A methionine at the very start of the target's chain lay at this binding site, along with hydrophobic strand residues and an acidic loop. The target was the cyanophage baseplate Pam3 plug gp18 domain-containing protein from Enterobacteriaceae, possibly a single domain of it, and the binder was a 126-residue nanobody. All structures and all effects of substitutions were computed, not measured.

Target sequence: MIVIPLNSEPNQSLTITLDSVEHSLTIKEAGGSMVMTIVRDGKTIISNTRLLSGTLIVPYTYLEAGNFIFLTDDEEMPYYTKFDRQVLLYVSAAELEQYR

Starting nanobody: AVQLQASGGGFVQPGGSLRLSCAASGFTVRTASMGWFRQAPGKEREFVSAITRGDGSTYYADSVKGRFTISRDNSKNTVYLQMNSLRAEDTATYYCARFRYFEYGILFSPETVSVWGQGTQVTVSS

Computed backbone of the complex, before any changes:
């Protein structure tokens, strides 16, 4: 698993190479919750999708690429003021298969 | 403050048994997924066993299945690891862990741990 570095800011974007594929991640505050956009290899996979805690972010688990998961200490919601203790992870396709 | 106190390590002959204890403070163990990791010298910390919040389902690394049993005593706010049929390769520092919240699926990895206990040494000597 790879920890995705996040700042405690209401809006941020980053580019990161994961499994030799370039990803563009955008995380924004919207109406008291956080939304995420993922662009993988130039293609938008999800757009302005609400972040939830403890679940895979990309809904189609049969994808041959990895996935993302946002983790919090309990059932609290992801929120930028708490990103110093909340974590966004990338989980490779091989790791996802191991934990099914 | 959330803390985990691991104990019960020691020296044991191959084929012997030990029980590790992990006493929790600052939270109720029933409300979180809990587990054990171990680290041998010169190796990465590896998953050993976990017990889930809620239903208390148990999980084991393949290397310990059938020999180790994880359990939880909610009245003592403590998690246990019963280690039977110990082998030389079980020699390691053992760490109790509390996992971050999972809603679906199970990802037991160092990156998903929110709180680590202090290590307790287990040495299986021939």
């Amino acid at each position: 698993m790879i920890v995705i570095p996040l700042n405690s800011e209401p809006n941020q974007s980053l580019t990161i190479t994961l499994d030799s594929v370039e990803h563009s991640l955008t995380i924004k505050e919207a109406g008291g919750s956080m939304v995420m956009t993922i662009v993988r290899d130039g293609k938008t996979i999800i757009s302005n999708t609400r972040l939830l805690s403890g679940t895979l972010i990309v809904p189609y688990t049969y994808l041959e690429a990895g996935n993302f998961i946002f983790l919090t200490d309990d059932e609290e919601m992801p929120y930028y003021t708490k990103f110093d203790r909340q974590v966004l992870l990338y989980v490779s396709a091989a790791e996802l298969e191991q934990y099914r | 403050a959330v803390q985990l106190q691991a104990s019960g390590g020691g020296f044991v002959q191959p084929g012997g048994s030990l029980r590790l204890s992990c006493a929790a403070s600052g939270f109720t163990v029933r409300t979180a997924s809990m587990g054990w990791f171990r680290q041998a010298p010169g190796k990465e910390r590896e998953f050993v066993s976990a017990i889930t919040r809620g239903d208390g389902s148990t999980y084991y690394a393949d290397s310990v299945k059938g020999r180790f049993t994880i359990s939880r005593d909610n009245s003592k706010n403590t998690v246990y690891l019963q280690m039977n049929s110990l082998r030389a390769e079980d020699t390691a520092t053992y760490y109790c862990a509390r996992f971050r919240y999972f809603e679906y699926g199970i990802l037991f990895s160092p990156e998903t741990v929110s709180v680590w206990g202090q290590g307790t040494q287990v040495t299986v000597s021939s």

Numbering runs sequentially along each chain and follows no antibody scheme. In the starting model, the first running best, CDR3 supplied nearly the whole interface, and CDR2 added a salt bridge.

The first design changed Tyr104 to Val and Leu107 to Val in CDR3. The tyrosine had rested on target Thr55, and the leucine on target Met1, Ile69 and Tyr99. When both valines were introduced, the predicted complex was about as tight as before. Val104 made no steady contact, while Val107 kept Met1 and Tyr99. Binder Ile106 took up the contact with Ile69, which may have compensated. Neither substitution was kept.

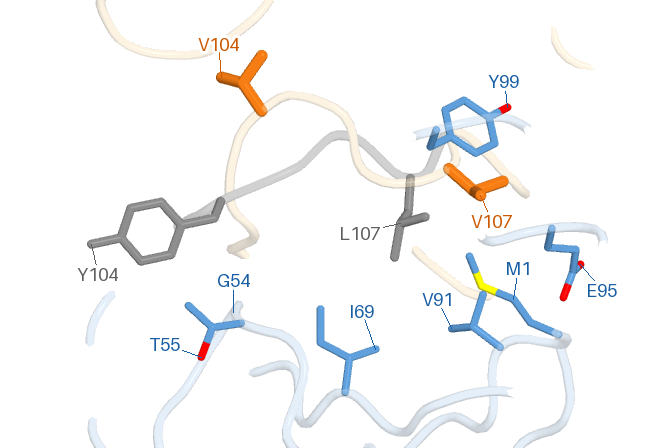
Tyr104 to Val and Leu107 to Val, with old side chains in gray, new ones in orange, and target residues including Met1, Thr55, Ile69 and Tyr99 in blue. Here and below, any dashes link polar atoms that lie close in one sampled model; the text follows the consensus of the predictions, so the two can differ.

Next came Arg53 to Lys in CDR2 and Phe102 to Ser in CDR3. The arginine had formed the salt bridge, to target Glu75, and the phenylalanine had lain against target Leu71. Checked in silico, the pair looked like a wash and was set aside. Lys53 lost the bridge, and Ser102 only brushed the surface. Elsewhere, binder Tyr104 reached target Leu56, and binder Arg98 replaced Arg100 as the partner of target Asp73, so the loop seemed able to absorb the losses by readjusting.

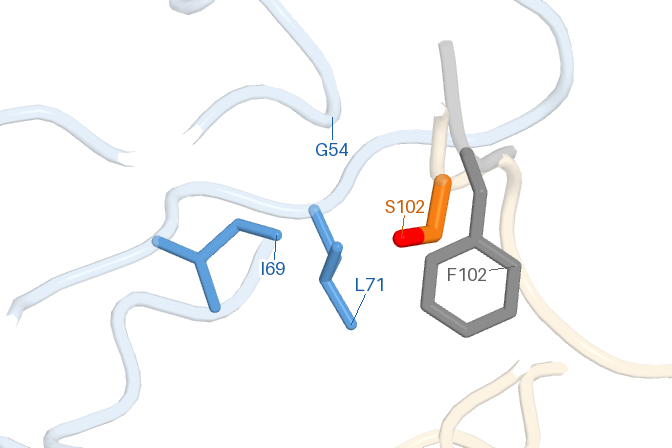
Phe102 to Ser, with target Gly54, Ile69 and Leu71.

Ser114 to Asp altered a CDR3 residue that had only grazed target Asp73. Predicted binding for this variant showed a loss relative to the running best. The binder could not be placed confidently, but repulsion between neighboring carboxylates would be a natural explanation. The serine stayed.

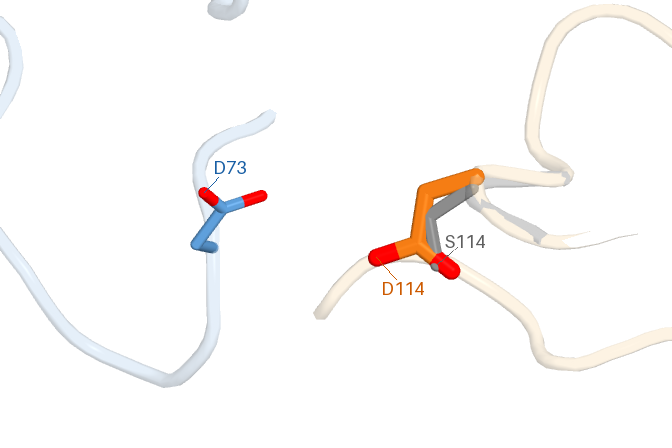
Ser114 to Asp, with target Asp73.

Arg98 to Lys was then paired with Thr112 to Tyr, both in CDR3. The arginine had lightly touched target Asp73, while the threonine had sat against target Met1 and Leu71. With these substitutions, the predicted affinity fell sharply, and no reliable pose remained. An aromatic ring may have been too large for the threonine's space, although this design could not separate the two changes. Both were dropped.

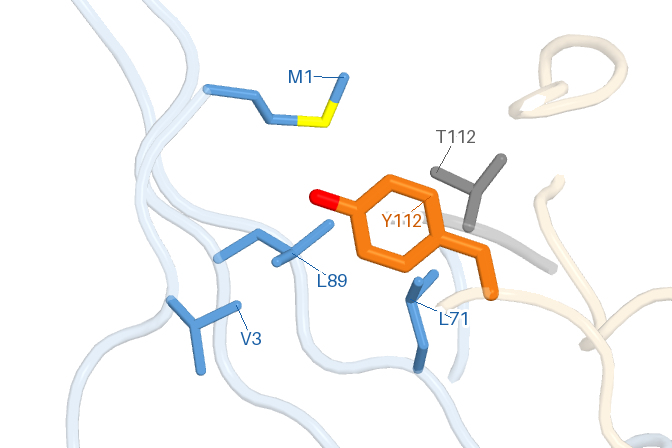
Thr112 to Tyr, with target Met1, Val3, Leu71 and Leu89.

Another design on the starting sequence combined Arg98 to Lys, beside target Asp73, with Thr112 to Trp, over target Met1 and Leu71. After these changes, the computed affinity was far lower, and neither was kept. The binder again had no dependable placement. Crowding at position 112 was plausible, but the shared lysine remained a suspect too.

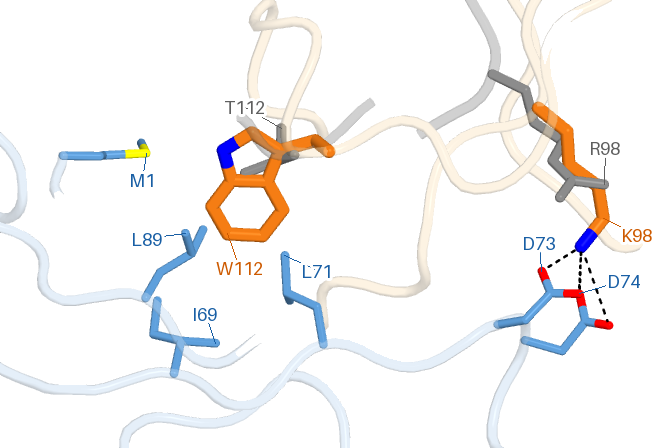
Thr112 to Trp and Arg98 to Lys, with target Met1, Leu71, Asp73 and Leu89.

Arg100 to Thr and Tyr101 to Gly changed adjacent CDR3 residues. The arginine had lain across target Leu71 and Val87, with a salt bridge to Asp73 and a hydrogen bond to the backbone of Arg85. The tyrosine had touched target Ser53, Gly54, Asp74 and Glu75, its backbone hydrogen-bonded to that of Thr72. When both were replaced, the modelled complex was much weaker, and the design was discarded. Its geometry was uncertain, but the shorter residues presumably gave up much of that packing, and glycine may also have loosened the loop.

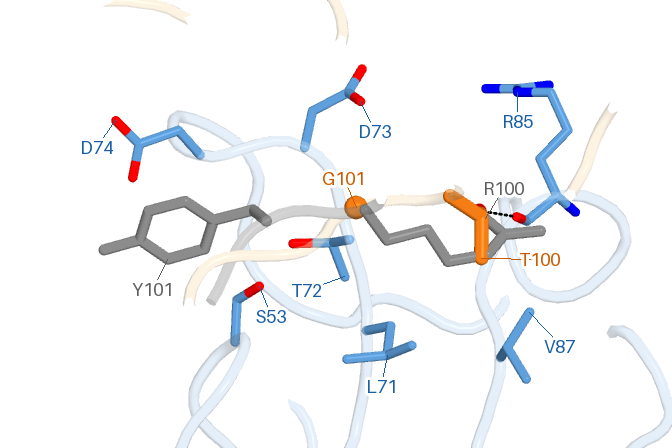
Tyr101 to Gly and Arg100 to Thr, with target Ser53, Leu71, Thr72, Asp73 and Val87.

The next design carried Arg98 to Met, at the light contact with target Asp73, and Thr112 to Leu, against target Met1 and Leu71. In silico, this looked like a severe downgrade, with no trustworthy arrangement to inspect. Leucine would ordinarily suit hydrophobic neighbors, so I suspected its size and shape, or the loss of positive charge near the acidic loop. Arg98 and Thr112 were retained.

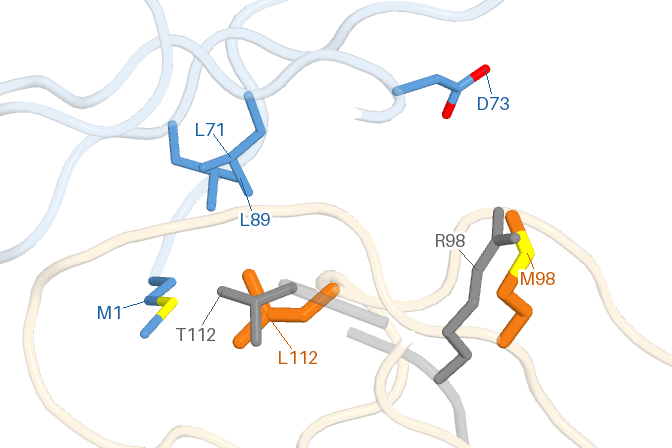
Thr112 to Leu and Arg98 to Met, with target Met1, Leu71, Asp73 and Leu89.

Phe102 to Tyr added a hydroxyl to the ring on target Leu71, while Leu107 to Val shortened the side chain on target Met1, Ile69 and Tyr99. Predicted binding came out below that of the running best, which stood. Tyr102 kept Leu71 and added target Gly54, but Val107 held only Tyr99, and binder Ser109 also left Met1. Unlike the earlier Val107 design, this one had no neighbor stepping in at Ile69, which, with the lost Met1 contacts, may explain the difference.

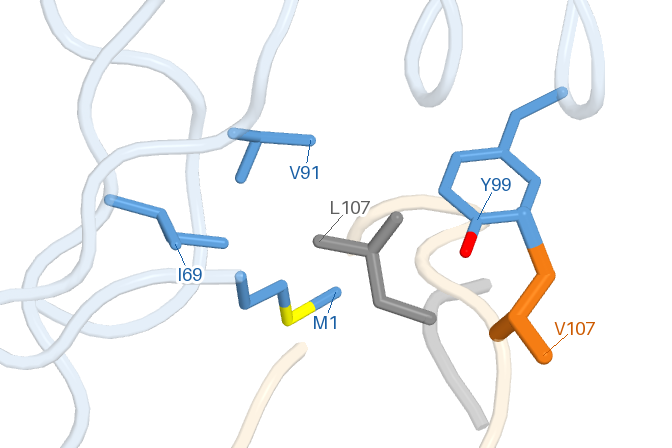
Leu107 to Val, with target Met1, Ile69, Val91 and Tyr99.

Ile106 to Phe came alone, at a CDR3 position that had just skimmed target Tyr99. With this substitution, the predicted affinity rose, and the design became the running best. Phe106 settled against the target's helical residues Leu96 and Tyr99, while binder Leu107 let go of Tyr99. Binder Tyr104 gained contacts with target Leu56 and Ile69 and a hydrogen bond to the Leu56 backbone. The larger ring probably reached hydrophobic surface that the isoleucine had left uncovered.

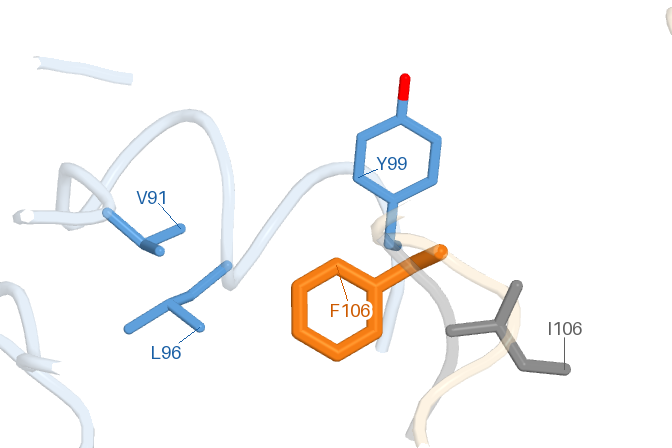
Ile106 to Phe, with target Val91, Leu96 and Tyr99.

On that background came Glu103 to Asp and Leu107 to Trp in CDR3. The glutamate had shared a backbone hydrogen bond with target Gly54, and the leucine had rested on target Met1, Ile69 and Val91. After these substitutions, the computed affinity was lower, and both were dropped. Asp103 kept the hydrogen bond. Trp107 spread onto target Leu56, Leu96 and Tyr99, but binder Phe106 lost its helix contacts and Tyr104 lost Ile69. The tryptophan seemed to gain its surface by displacing its neighbors.

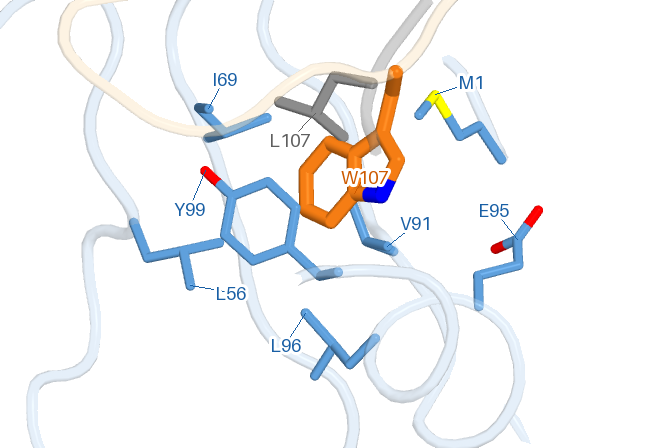
Leu107 to Trp, with target Met1, Leu56, Ile69, Val91, Leu96 and Tyr99.

Phe102 to Ile and Tyr104 to Ser replaced two rings, the first on target Gly54 and Leu71, the second on target Thr55, Leu56 and Ile69. When they were introduced, the predicted complex was essentially no different in strength, so the running best stayed. Both new residues made only glancing contact, and binder Phe106 came off the helix as Leu107 regained target Tyr99. The contacts did not explain why so much lost packing cost so little.

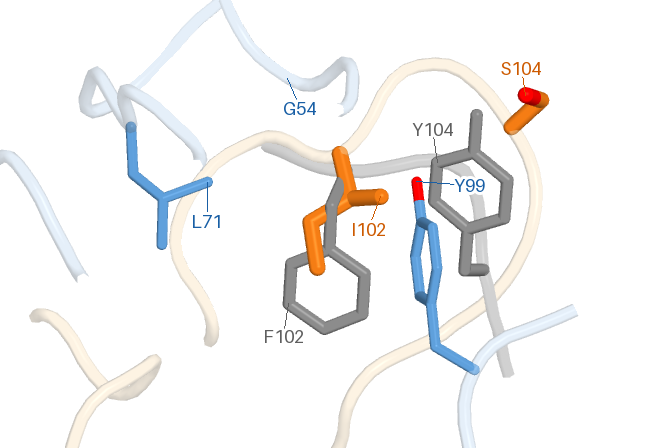
Tyr104 to Ser and Phe102 to Ile, with the old binder laid onto the new pose beside target Gly54, Leu71 and Tyr99.

Arg100 to Val and Tyr101 to Ser returned to the pair spanning target Leu71, Val87 and the acidic loop from Asp73 to Glu75. Checked computationally, the design looked far poorer than the running best and was set aside. No pose was reliable, but as with threonine and glycine, two small residues probably could not cover this stretch.

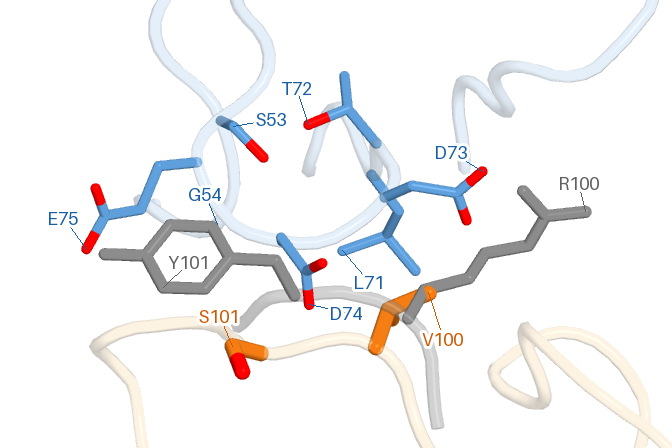
Tyr101 to Ser and Arg100 to Val, with target Leu71, Thr72, Asp73, Asp74 and Glu75.

Ser33 to Thr, at a CDR1 position with no steady target contact, accompanied Arg100 to Tyr, at the residue bridging to target Asp73 over Leu71 and Val87. Predicted binding showed a gain over the running best, and both were carried forward. Tyr100 lay on target Leu71, Thr72 and Val87. Its salt bridge was gone, but binder Ser114 now hydrogen-bonded to Asp73, and binder Tyr101 to target Glu75. A ring plausibly suited the hydrophobic strands while other residues satisfied Asp73. Thr33 still made no lasting contact, though an indirect contribution could not be excluded.

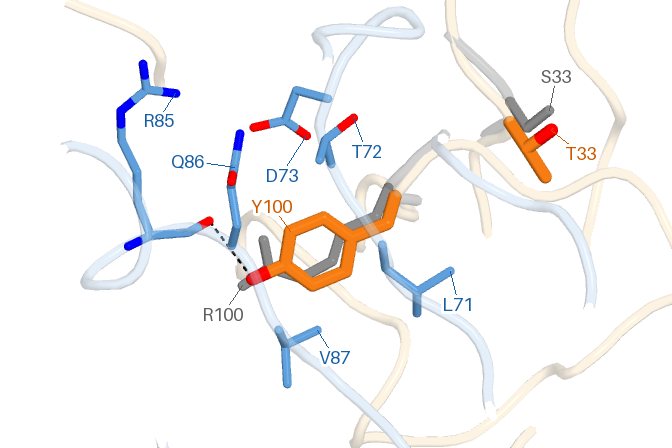
Arg100 to Tyr and Ser33 to Thr, with target Leu71, Thr72, Asp73, Arg85 and Val87.

Arg53 to Lys, at the bridge to target Glu75, was next paired with Ser109 to Pro, at a CDR3 residue touching target Met1. With these, the modelled affinity fell steeply, and neither was kept. Lys53 only grazed Glu75, binder Tyr101 lost its hydrogen bond to it, and Pro109 stayed on Met1. Since the lysine had been tolerated in another combination, either proline strained the loop or the hold on Glu75 mattered more in this background.

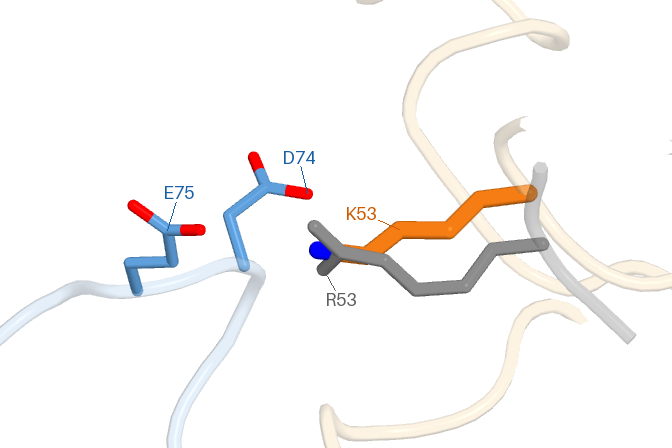
Arg53 to Lys, with target Asp74 and Glu75.

Arg98 to His and Phe106 to Tyr followed. In the running best, the arginine now formed a salt bridge with target Asp73, while the phenylalanine only brushed target Tyr99. After these substitutions, the expected affinity was lower, and the design was dropped. His98 scarcely reached Asp73, and Tyr106 remained a light contact. The lost bridge seemed the likelier cause, histidine being shorter and mostly neutral, although the added hydroxyl may have contributed.

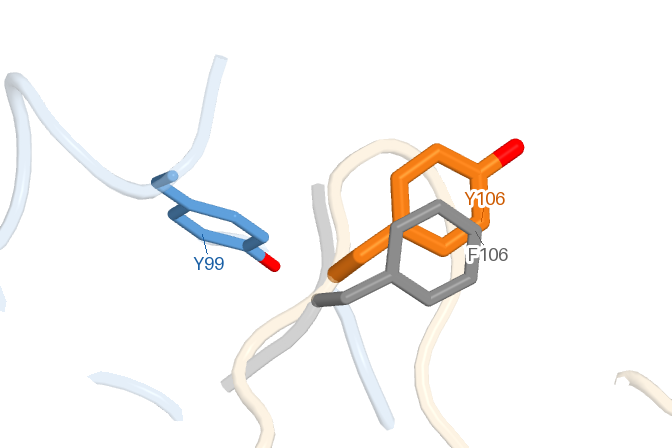
Phe106 to Tyr, with target Tyr99.

Thr112 to Trp was then made alone, at the contact with target Met1 and Leu71. When it was introduced, the predicted complex was much weaker and had no well-defined arrangement. Arg98 was intact this time, so the tryptophan sufficed for the loss. A tight space at position 112 would fit the tyrosine and leucine designs as well. The threonine stayed.

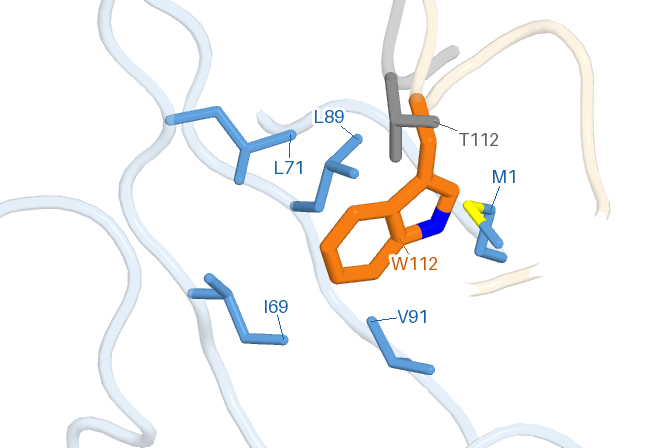
Thr112 to Trp, with target Met1, Ile69, Leu71, Leu89 and Val91.

Tyr101 to Arg came with Gly105 to Pro in CDR3. The tyrosine had touched target Ser53, Gly54 and Glu75 and hydrogen-bonded to Glu75 and the Thr72 backbone, whereas the glycine had no steady partner. Checked in silico, the pair looked like an upgrade and became the running best. Arg101 kept the backbone bond to Thr72 and lay against target Asp74, hydrogen-bonding to its backbone. Pro105 made no lasting contact, and binder Ser109 left target Met1. Positive charge probably suited the acidic loop, and proline may have stiffened CDR3, but their effects could not be separated.

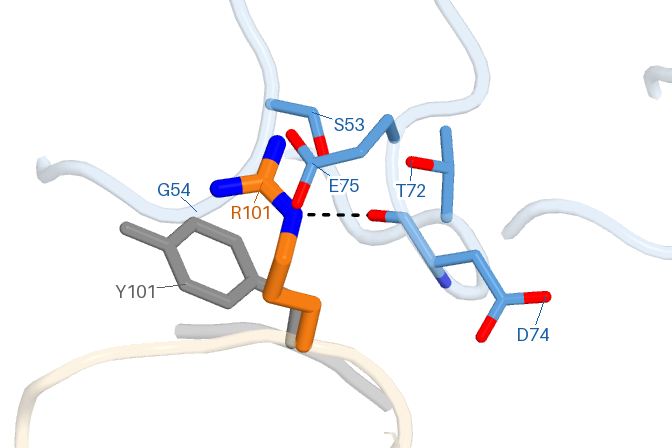
Tyr101 to Arg, with target Ser53, Gly54, Thr72, Asp74 and Glu75.

That design was the best of the series, with a confidently modelled interface and predicted binding far better than that of the start. It carried Ser33 to Thr, Arg100 to Tyr, Tyr101 to Arg, Gly105 to Pro and Ile106 to Phe.

Final nanobody: AVQLQASGGGFVQPGGSLRLSCAASGFTVRTATMGWFRQAPGKEREFVSAITRGDGSTYYADSVKGRFTISRDNSKNTVYLQMNSLRAEDTATYYCARFYRFEYPFLFSPETVSVWGQGTQVTVSS

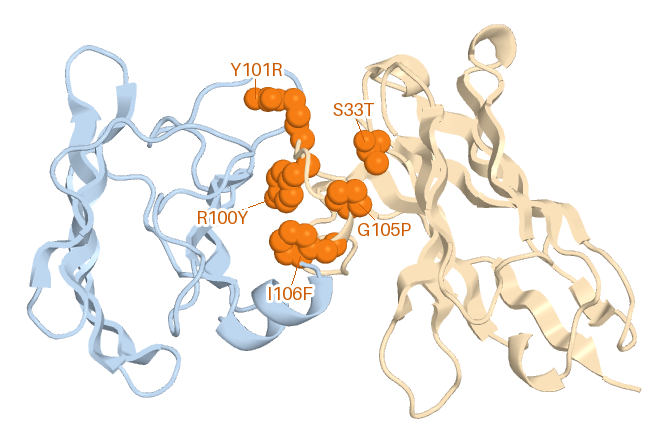
The whole final complex, with the target in pale blue, the binder in pale orange and the side chains that differ from the start as orange spheres.

The predictions favored a CDR3 that covered the target's hydrophobic surface with side chains of fitting size: Tyr100 on target Leu71 and Val87, Phe106 toward target Leu96 and Tyr99, a medium-sized Leu107 on target Met1, Ile69 and Val91, and a compact Thr112 against Met1 and Leu71. Along the acidic loop they favored positive or neutral polar partners, with binder Arg98 and Ser114 at target Asp73, Arg101 at Asp74 and Arg53 at Glu75. Binder positions 102 and 104 were more forgiving. The predictions argued against bulk at 112, an acid at 114 and shrinking 100 and 101 together. Tryptophan at 107, proline at 109 and replacing Arg98 also looked unfavorable, though each was seen only alongside another substitution.